The target was lipoate--protein ligase.

Target sequence: MHGEYKVPGGKLVVADLRVHNGLLTDVRISGDFFLEPPEALDAINHALSGLPAEADEAQLSEAVARALPADAELFGFSPDAVAVVVRRALA

Starting nanobody: EVQLVESGGGLVQPGRSLTLSCAASGFSVSDYNMGWYRQAPGKQRELVAAIIDDDTTQADSVKGRFTISRDNAKNSIYLQMNSLRPEDTALYYCAAKESRGLYVLYWGQGTQVTVSS

Modelled complex:
């Protein structure tokens, strides 16, 4: 499943994922953004895996924000942008 | 052969301005997600500004003081640094990341900026 979101005033965010037994699996976020440190992407992908496919944008965004290291810097996207692109991949 | 070559570093007094340049060869800067990183002694390298298409972003620590720009005709990017502070002292790197890439693909050699009285 695939979703794309061009953040207004930001960058392209892309989600690739599967759904198994009503849960998000194999989540891969990518895009034309900068993420520092880049290893924080694993935290984002891991936080989204195992969430219900019915999770709303607020639940998805909160899970991403909570999983990010305190010193992580997101350039051109946000936890909200990740939530939008995941919902788009599921539509 | 891909190269990124930074220039324009030097010693400047606090409150002054400096412009860094990065000339790219082997690729078009318009096709890559371009950024400026810096690394102070004993610290982790950090992104300070990025330009993707025509959209720019800045780290909070330099917001309102540093501006990244791109000149496609010269295949170059620039960092305008205003209101320089001693904490801006670092080795500054030009970086190129592929579209949808996670990691920086190409690094420059760095140019030293020292802000001191």
């Amino acid at each position: 499943m695939h979703g794309e979101y061009k953040v207004p005033g930001g960058k392209l965010v892309v989600a690739d994922l599967r759904v198994h037994n009503g849960l998000l699996t194999d989540v891969r976020i990518s895009g034309d953004f900068f993420l520092e440190p880049p290893e924080a992407l694993d935290a984002i992908n891991h936080a989204l895996s195992g969430l219900p496919a019915e999770a709303d944008e607020a639940q998805l965004s909160e899970a991403v924000a909570r999983a990010l290291p305190a010193d992580a810097e997101l350039f051109g996207f946000s936890p909200d942008a990740v939530a939008v692109v995941v919902r788009r991949a599921l539509a | 052969e891909v190269q990124l070559v930074e220039s324009g570093g030097g010693l400047v007094q606090p409150g002054r301005s400096l412009t860094l340049s990065c000339a790219a060869s082997g690729f078009s800067v318009s096709d890559y997600n371009m950024g400026w990183y810096r690394q102070a002694p004993g610290k982790q390298r950090e992104l300070v500004a990025a330009i993707i298409d025509d959209d720019t972003t800045q780290a909070d620590s330099v917001k309102g003081r540093f501006t990244i720009s791109r000149d496609n005709a010269k295949n170059s990017i620039y960092l305008q640094m205003n209101s320089l502070r001693p904490e801006d002292t670092a080795l500054y790197y030009c970086a190129a990341k592929e579209s949808r890439g996670l990691y920086v693909l190409y690094w420059g050699q760095g140019t030293q900026v020292t802000v001191s009285s």

Every structure and outcome here was computed, and none comes from a binding experiment.

The first design, I52V/L102F, was predicted to be harmful. In the starting nanobody, Ile52 in CDR2 rested against the target's Lys11, Asp32 and Phe34, while Leu102 in CDR3 lay on the target's helical Pro38 and Leu41. The variant had no reliable pose, so neither the smaller valine nor the bulkier phenylalanine could be singled out. The start remained the baseline.

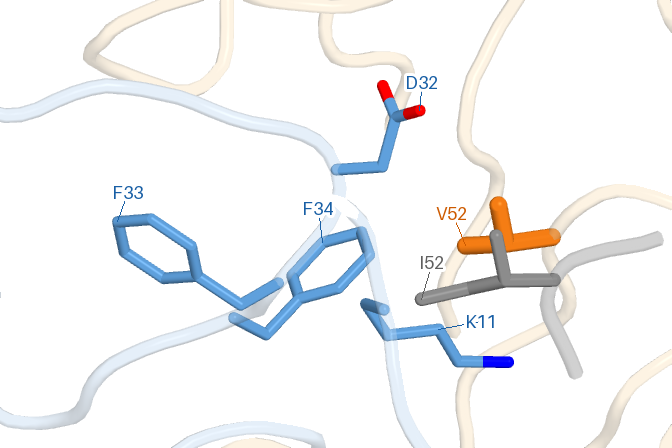
I52V beside target Lys11, Asp32 and Phe34, with the old side chain gray, the new one orange and target residues blue. Only one of the repeated predictions is pictured each time, with dashes for its possible hydrogen bonds; a bond that most other predictions lack is treated as absent in the text.

G101D in CDR3 was also predicted to be damaging. The glycine had only grazed target Gly31, and the variant could not be placed with confidence. The loop may need glycine's small size or backbone freedom here.

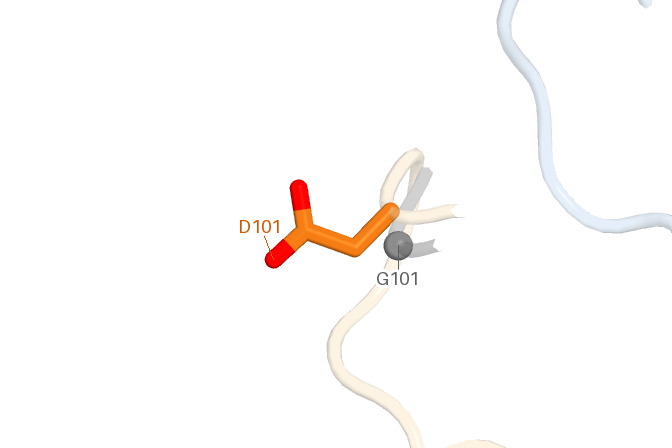
G101D, with no target residue close enough to be drawn.

I52W/Q58I was predicted to be harmless, but brought no gain and was not kept. Tryptophan traded isoleucine's spread of contacts for packing and a hydrogen bond on target Asp32. Further along CDR2, Gln58 had brushed target Phe75, whereas isoleucine made no lasting contact. The new bond may have offset the lost packing.

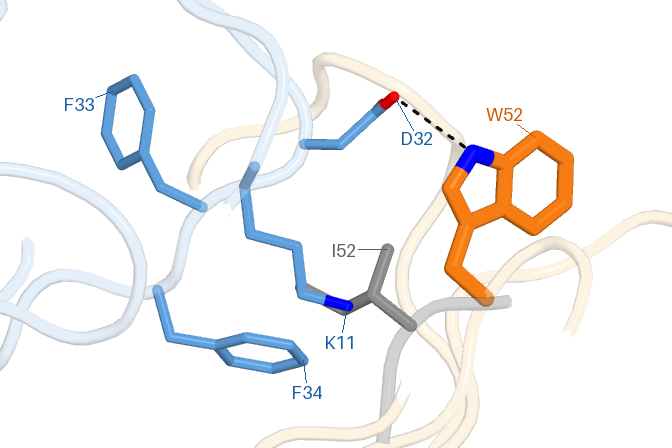
I52W next to target Lys11, Asp32, Phe33 and Phe34.

L102S was predicted to be helpful and became the baseline. Serine gave up leucine's contacts with target Pro38 and Leu41 and hydrogen-bonded to the backbone of target Ile29. The binder's Lys97 and Arg100 also gained hydrogen bonds to target Gly31 and Ser30, respectively. A small polar residue may have let CDR3 settle along that strand.

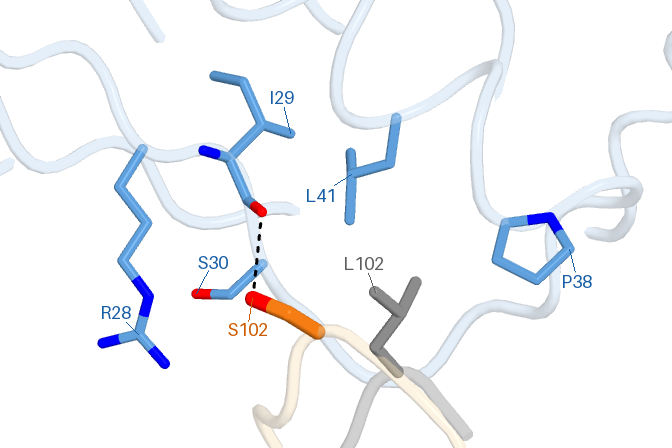
L102S among target Ile29, Ser30, Pro38 and Leu41.

The triple swap N33Q/M34N/I52D was predicted to be very damaging. In CDR1, Asn33 had hydrogen-bonded to target Asp32 and leaned on target Phe34, which the binder's Met34 scarcely reached. No convincing pose emerged. Replacing Ile52 with an acid beside target Asp32 could cost packing and add repulsion, though the three effects were not separated.

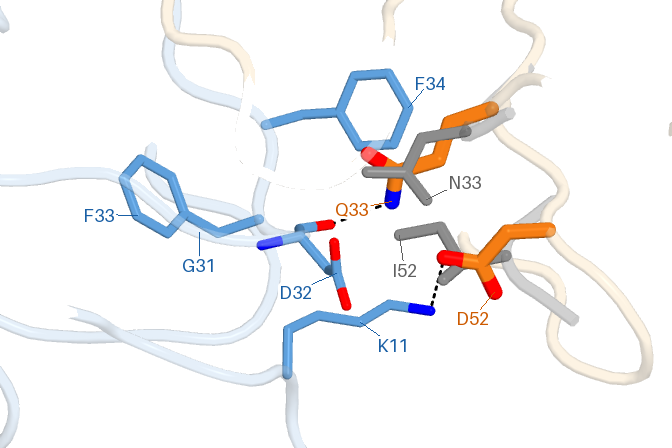
N33Q and I52D near target Lys11, Asp32 and Phe34.

D55A/S102W was predicted to be severely harmful. Alanine removed the charge with which CDR2's Asp55 had paired with target Lys11, and tryptophan put a large ring where Ser102 had bonded to the target backbone. Without a dependable pose, either swap remained a suspect.

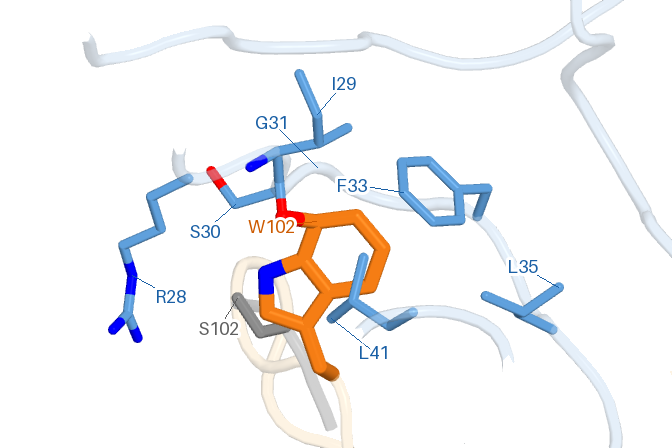
S102W with target Arg28, Ile29, Ser30 and Leu41.

For N33R/T57L, the predicted effect was harmful. Leu57 in CDR2 sat against target Phe75, which threonine had hardly reached. Arg33, however, hydrogen-bonded to the backbone of target Phe33 in place of asparagine's bond to target Asp32, and the binder's Lys97 lost its bonds to the backbone of target Gly31 and Phe33. The long, positive arginine may have displaced that lysine.

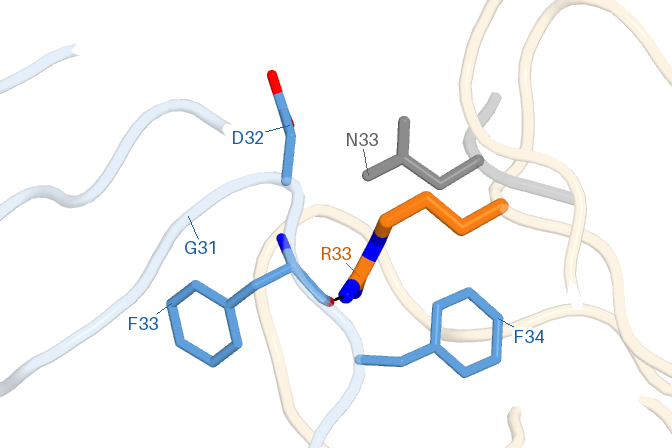
N33R beside target Gly31, Asp32, Phe33 and Phe34.

M34L/E98R/S102E was predicted to be highly damaging. The binder's Met34 and Glu98 had been marginal to the interface, while its Ser102 had bonded to target Ile29. Two charge changes might have disturbed CDR3, but there was no trustworthy pose to explain the result.

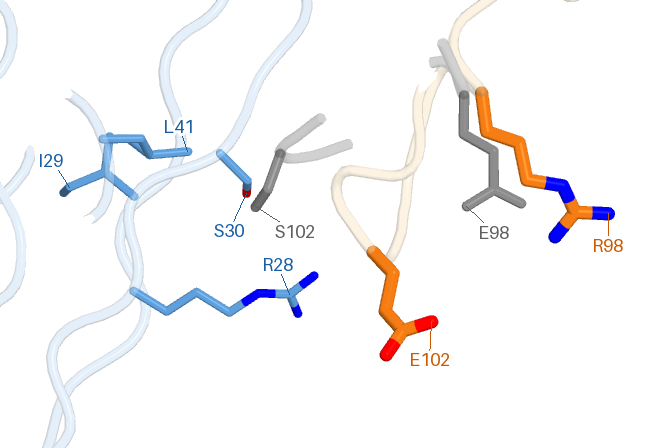
S102E and E98R, laid onto the earlier design's pose, near target Arg28, Ile29, Ser30 and Leu41.

G101S/S102E was predicted to be harmful too. Glu102 exchanged serine's backbone bond for a salt bridge to target Arg28 and packing against target Ser30 and Leu41. Ser101, meanwhile, lost the backbone-to-backbone hydrogen bond that glycine had made with target Gly31. Together with G101D, this suggested that losing glycine was costly, although the pair did not isolate it.

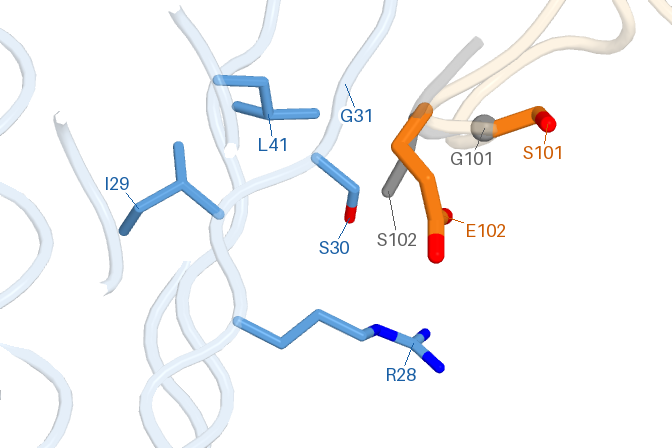
S102E and G101S alongside target Arg28, Ser30, Gly31 and Leu41.

M34L/D53V/S102L was predicted to be advantageous, and all three swaps entered the baseline. Leu34 stayed peripheral, and Leu102 returned to target Pro38 and Leu41. In CDR2, Val53 nestled against target Asp32, where aspartate had made no steady contact, and neighboring Ile52 extended its reach to target Phe33 and Phe75. Removing a negative charge near the target's acid plausibly helped, but D53V was never tried alone.

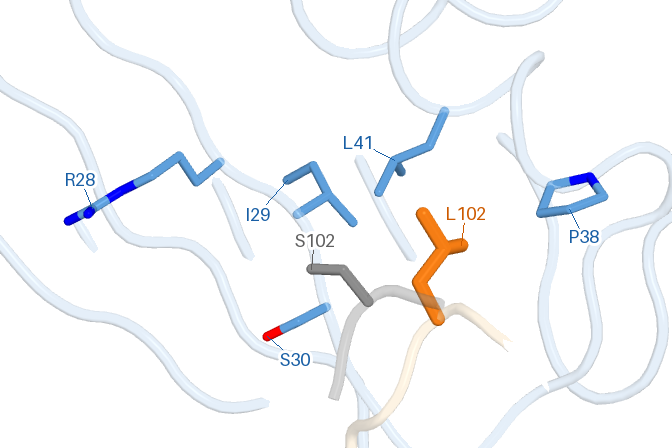
S102L near target Ile29, Pro38 and Leu41.

In CDR3, K97L/R100Y/Y103H was predicted to be very harmful. Lys97 had bonded to the backbone of target Phe33 and lain across target Phe34, Arg100 had contacted target Val14, Gly31 and Asp32, and Tyr103 had covered target Pro38. Leucine cannot supply lysine's side-chain hydrogen bond, but no confident placement was found to apportion the damage.

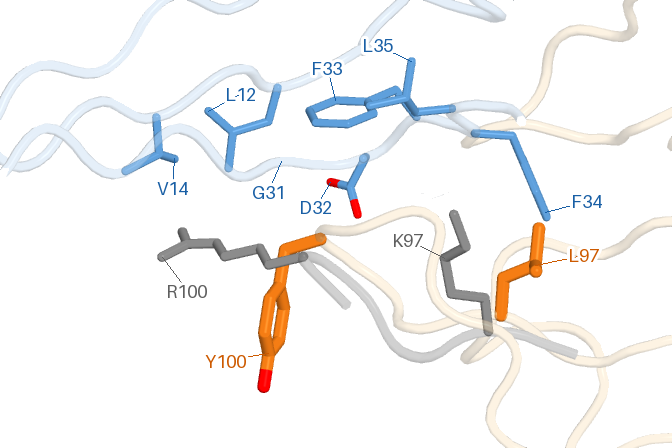
R100Y and K97L, laid onto the earlier design's pose, with target Val14, Gly31, Asp32, Phe33 and Phe34.

N33W/Q58W was predicted to be strongly damaging. The binder's Asn33 had engaged target Asp32 and Phe34, while its Gln58 only skimmed target Phe75. The variant's pose was uncertain, though tryptophan may simply be too large for asparagine's place.

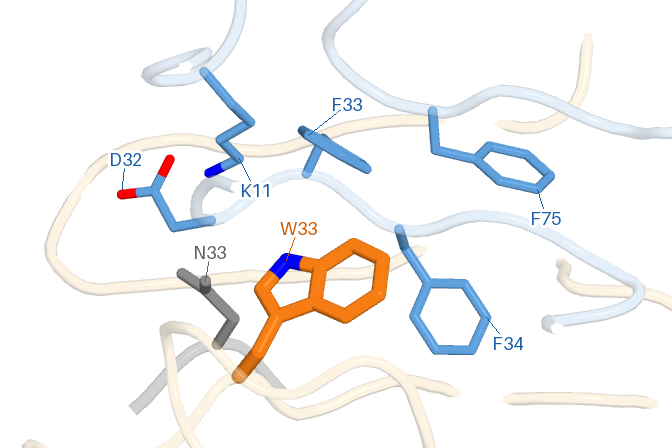
N33W among target Asp32, Phe34 and Phe75.

The single CDR3 swap S99L was predicted to be very harmful. Serine had hydrogen-bonded to target Asp32, and leucine made only glancing contact with it. A greasy side chain probably suits that acidic neighborhood poorly, offering neither a polar partner nor an opposite charge.

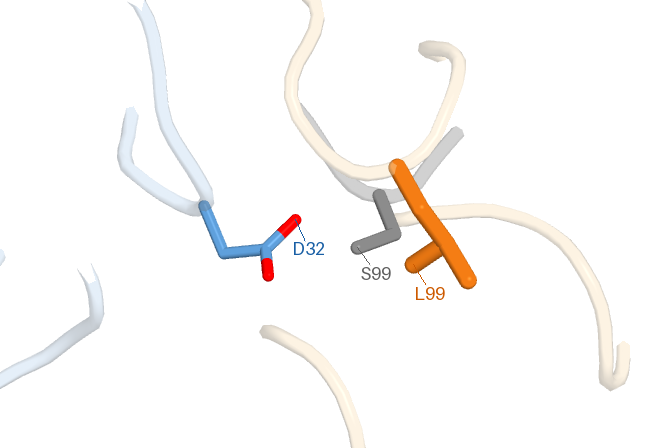
S99L beside target Asp32.

S99R/L102E was predicted to be helpful, and the pair was carried forward. Glu102 left target Pro38, formed a salt bridge with target Arg28 and packed against target Ser30 and Leu41. The binder's Lys97, Arg100 and Gly101 regained hydrogen bonds along the target's Ser30 and Gly31. Arg99 lost serine's bond and hardly met target Asp32, although its positive charge may have complemented that acid from a distance.

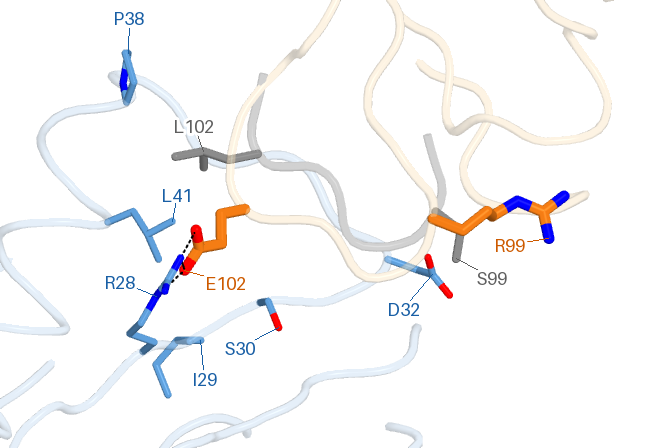
L102E and S99R with target Arg28, Ser30, Asp32 and Leu41.

R100Y/G101Q was predicted to be damaging. Tyrosine lay against target Leu12, Gly31 and Asp32, but Arg100's salt bridge to target Glu4 was gone, along with its backbone bonds to target Ser30 and Asp32. Gln101 lacked glycine's backbone bond to target Gly31, and the binder's Tyr103 lost touch with target Leu41 and Asp42. Either swap may have shifted CDR3 from its place along the target strand.

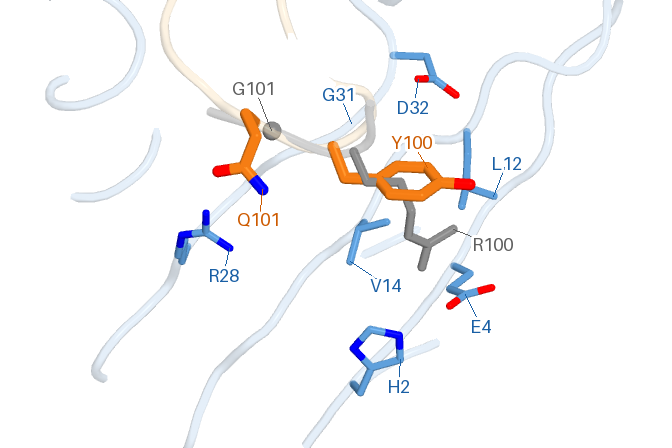
R100Y and G101Q near target Glu4, Leu12, Gly31 and Asp32.

The reversal E102L was predicted to be tolerated, with little change, so the baseline kept glutamate. Leucine again lay on target Pro38 and Leu41. The salt bridge to target Arg28 disappeared, as did the one between the binder's Arg100 and target Glu4. Nonpolar packing apparently served about as well, which pointed to Arg99 as the likelier source of the S99R/L102E gain despite its sparse contacts.

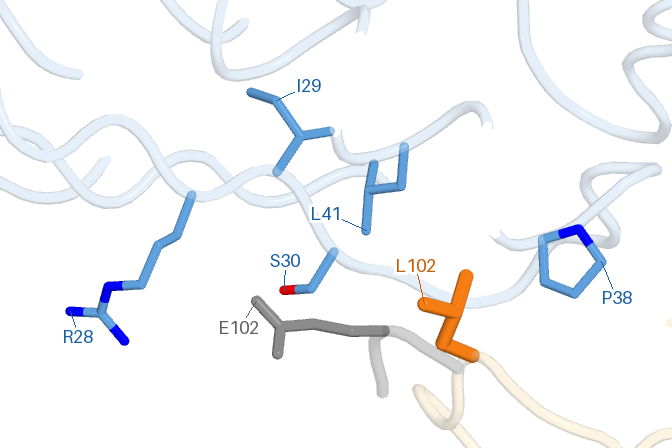
E102L among target Arg28, Ser30, Pro38 and Leu41.

For I52M/D55Y in CDR2, the predicted effect was severely harmful. Methionine stayed against target Lys11 and Phe34 but gave up isoleucine's contacts with target Asp32, Phe33 and Phe75. Tyr55 still touched target Lys11 without aspartate's salt bridge, and the binder's Val53 came away from target Asp32. Both the thinner packing and the lost charge pair could have contributed.

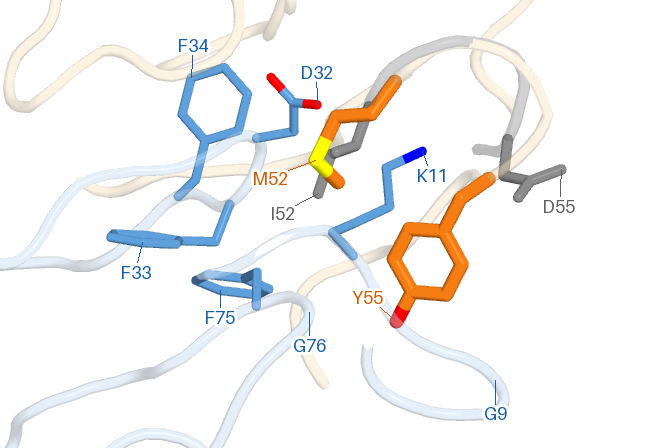
I52M and D55Y with target Lys11, Asp32, Phe33, Phe34 and Phe75.

The best design overall was the baseline reached with S99R/L102E, which differed from the start by M34L/D53V/S99R/L102E. It ranked far above the start, and its interface was predicted with moderate confidence.

Final nanobody: EVQLVESGGGLVQPGRSLTLSCAASGFSVSDYNLGWYRQAPGKQRELVAAIIVDDTTQADSVKGRFTISRDNAKNSIYLQMNSLRPEDTALYYCAAKERRGEYVLYWGQGTQVTVSS

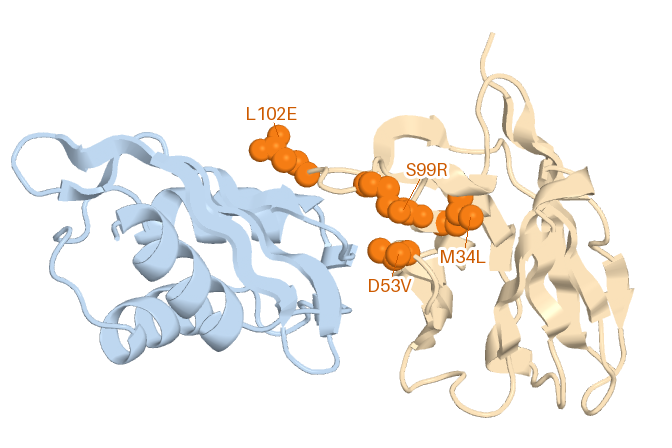
The whole final complex, with the target pale blue, the binder pale orange and the side chains that differ from the start as orange spheres.

The predictions favored a binder that surrounds target Phe34 and hydrogen-bonds along the adjoining stretch from Ser30 to Phe33. The binder's Leu47, Ala50, Ile52 and Val104 supplied nonpolar packing on that ring, while its compact, polar Asn33 bonded to target Asp32 and its Lys97 reached the target backbone. They also favored complementary charges, with the binder's Asp55 facing target Lys11 and its Arg100 facing target Glu4, although those positions were only changed alongside others.

In CDR3, the predictions favored glycine at 101 and a polar or positive side chain at 99. Position 102 was more permissive: serine beat leucine in the starting background, and leucine and glutamate later fared about equally. They argued most directly against leucine at 99 and aspartate at 101. Less certainly, because the swaps came in groups, they also disfavored larger residues at 33, aromatic rings at 102 and acids at 52 or 53 beside target Asp32.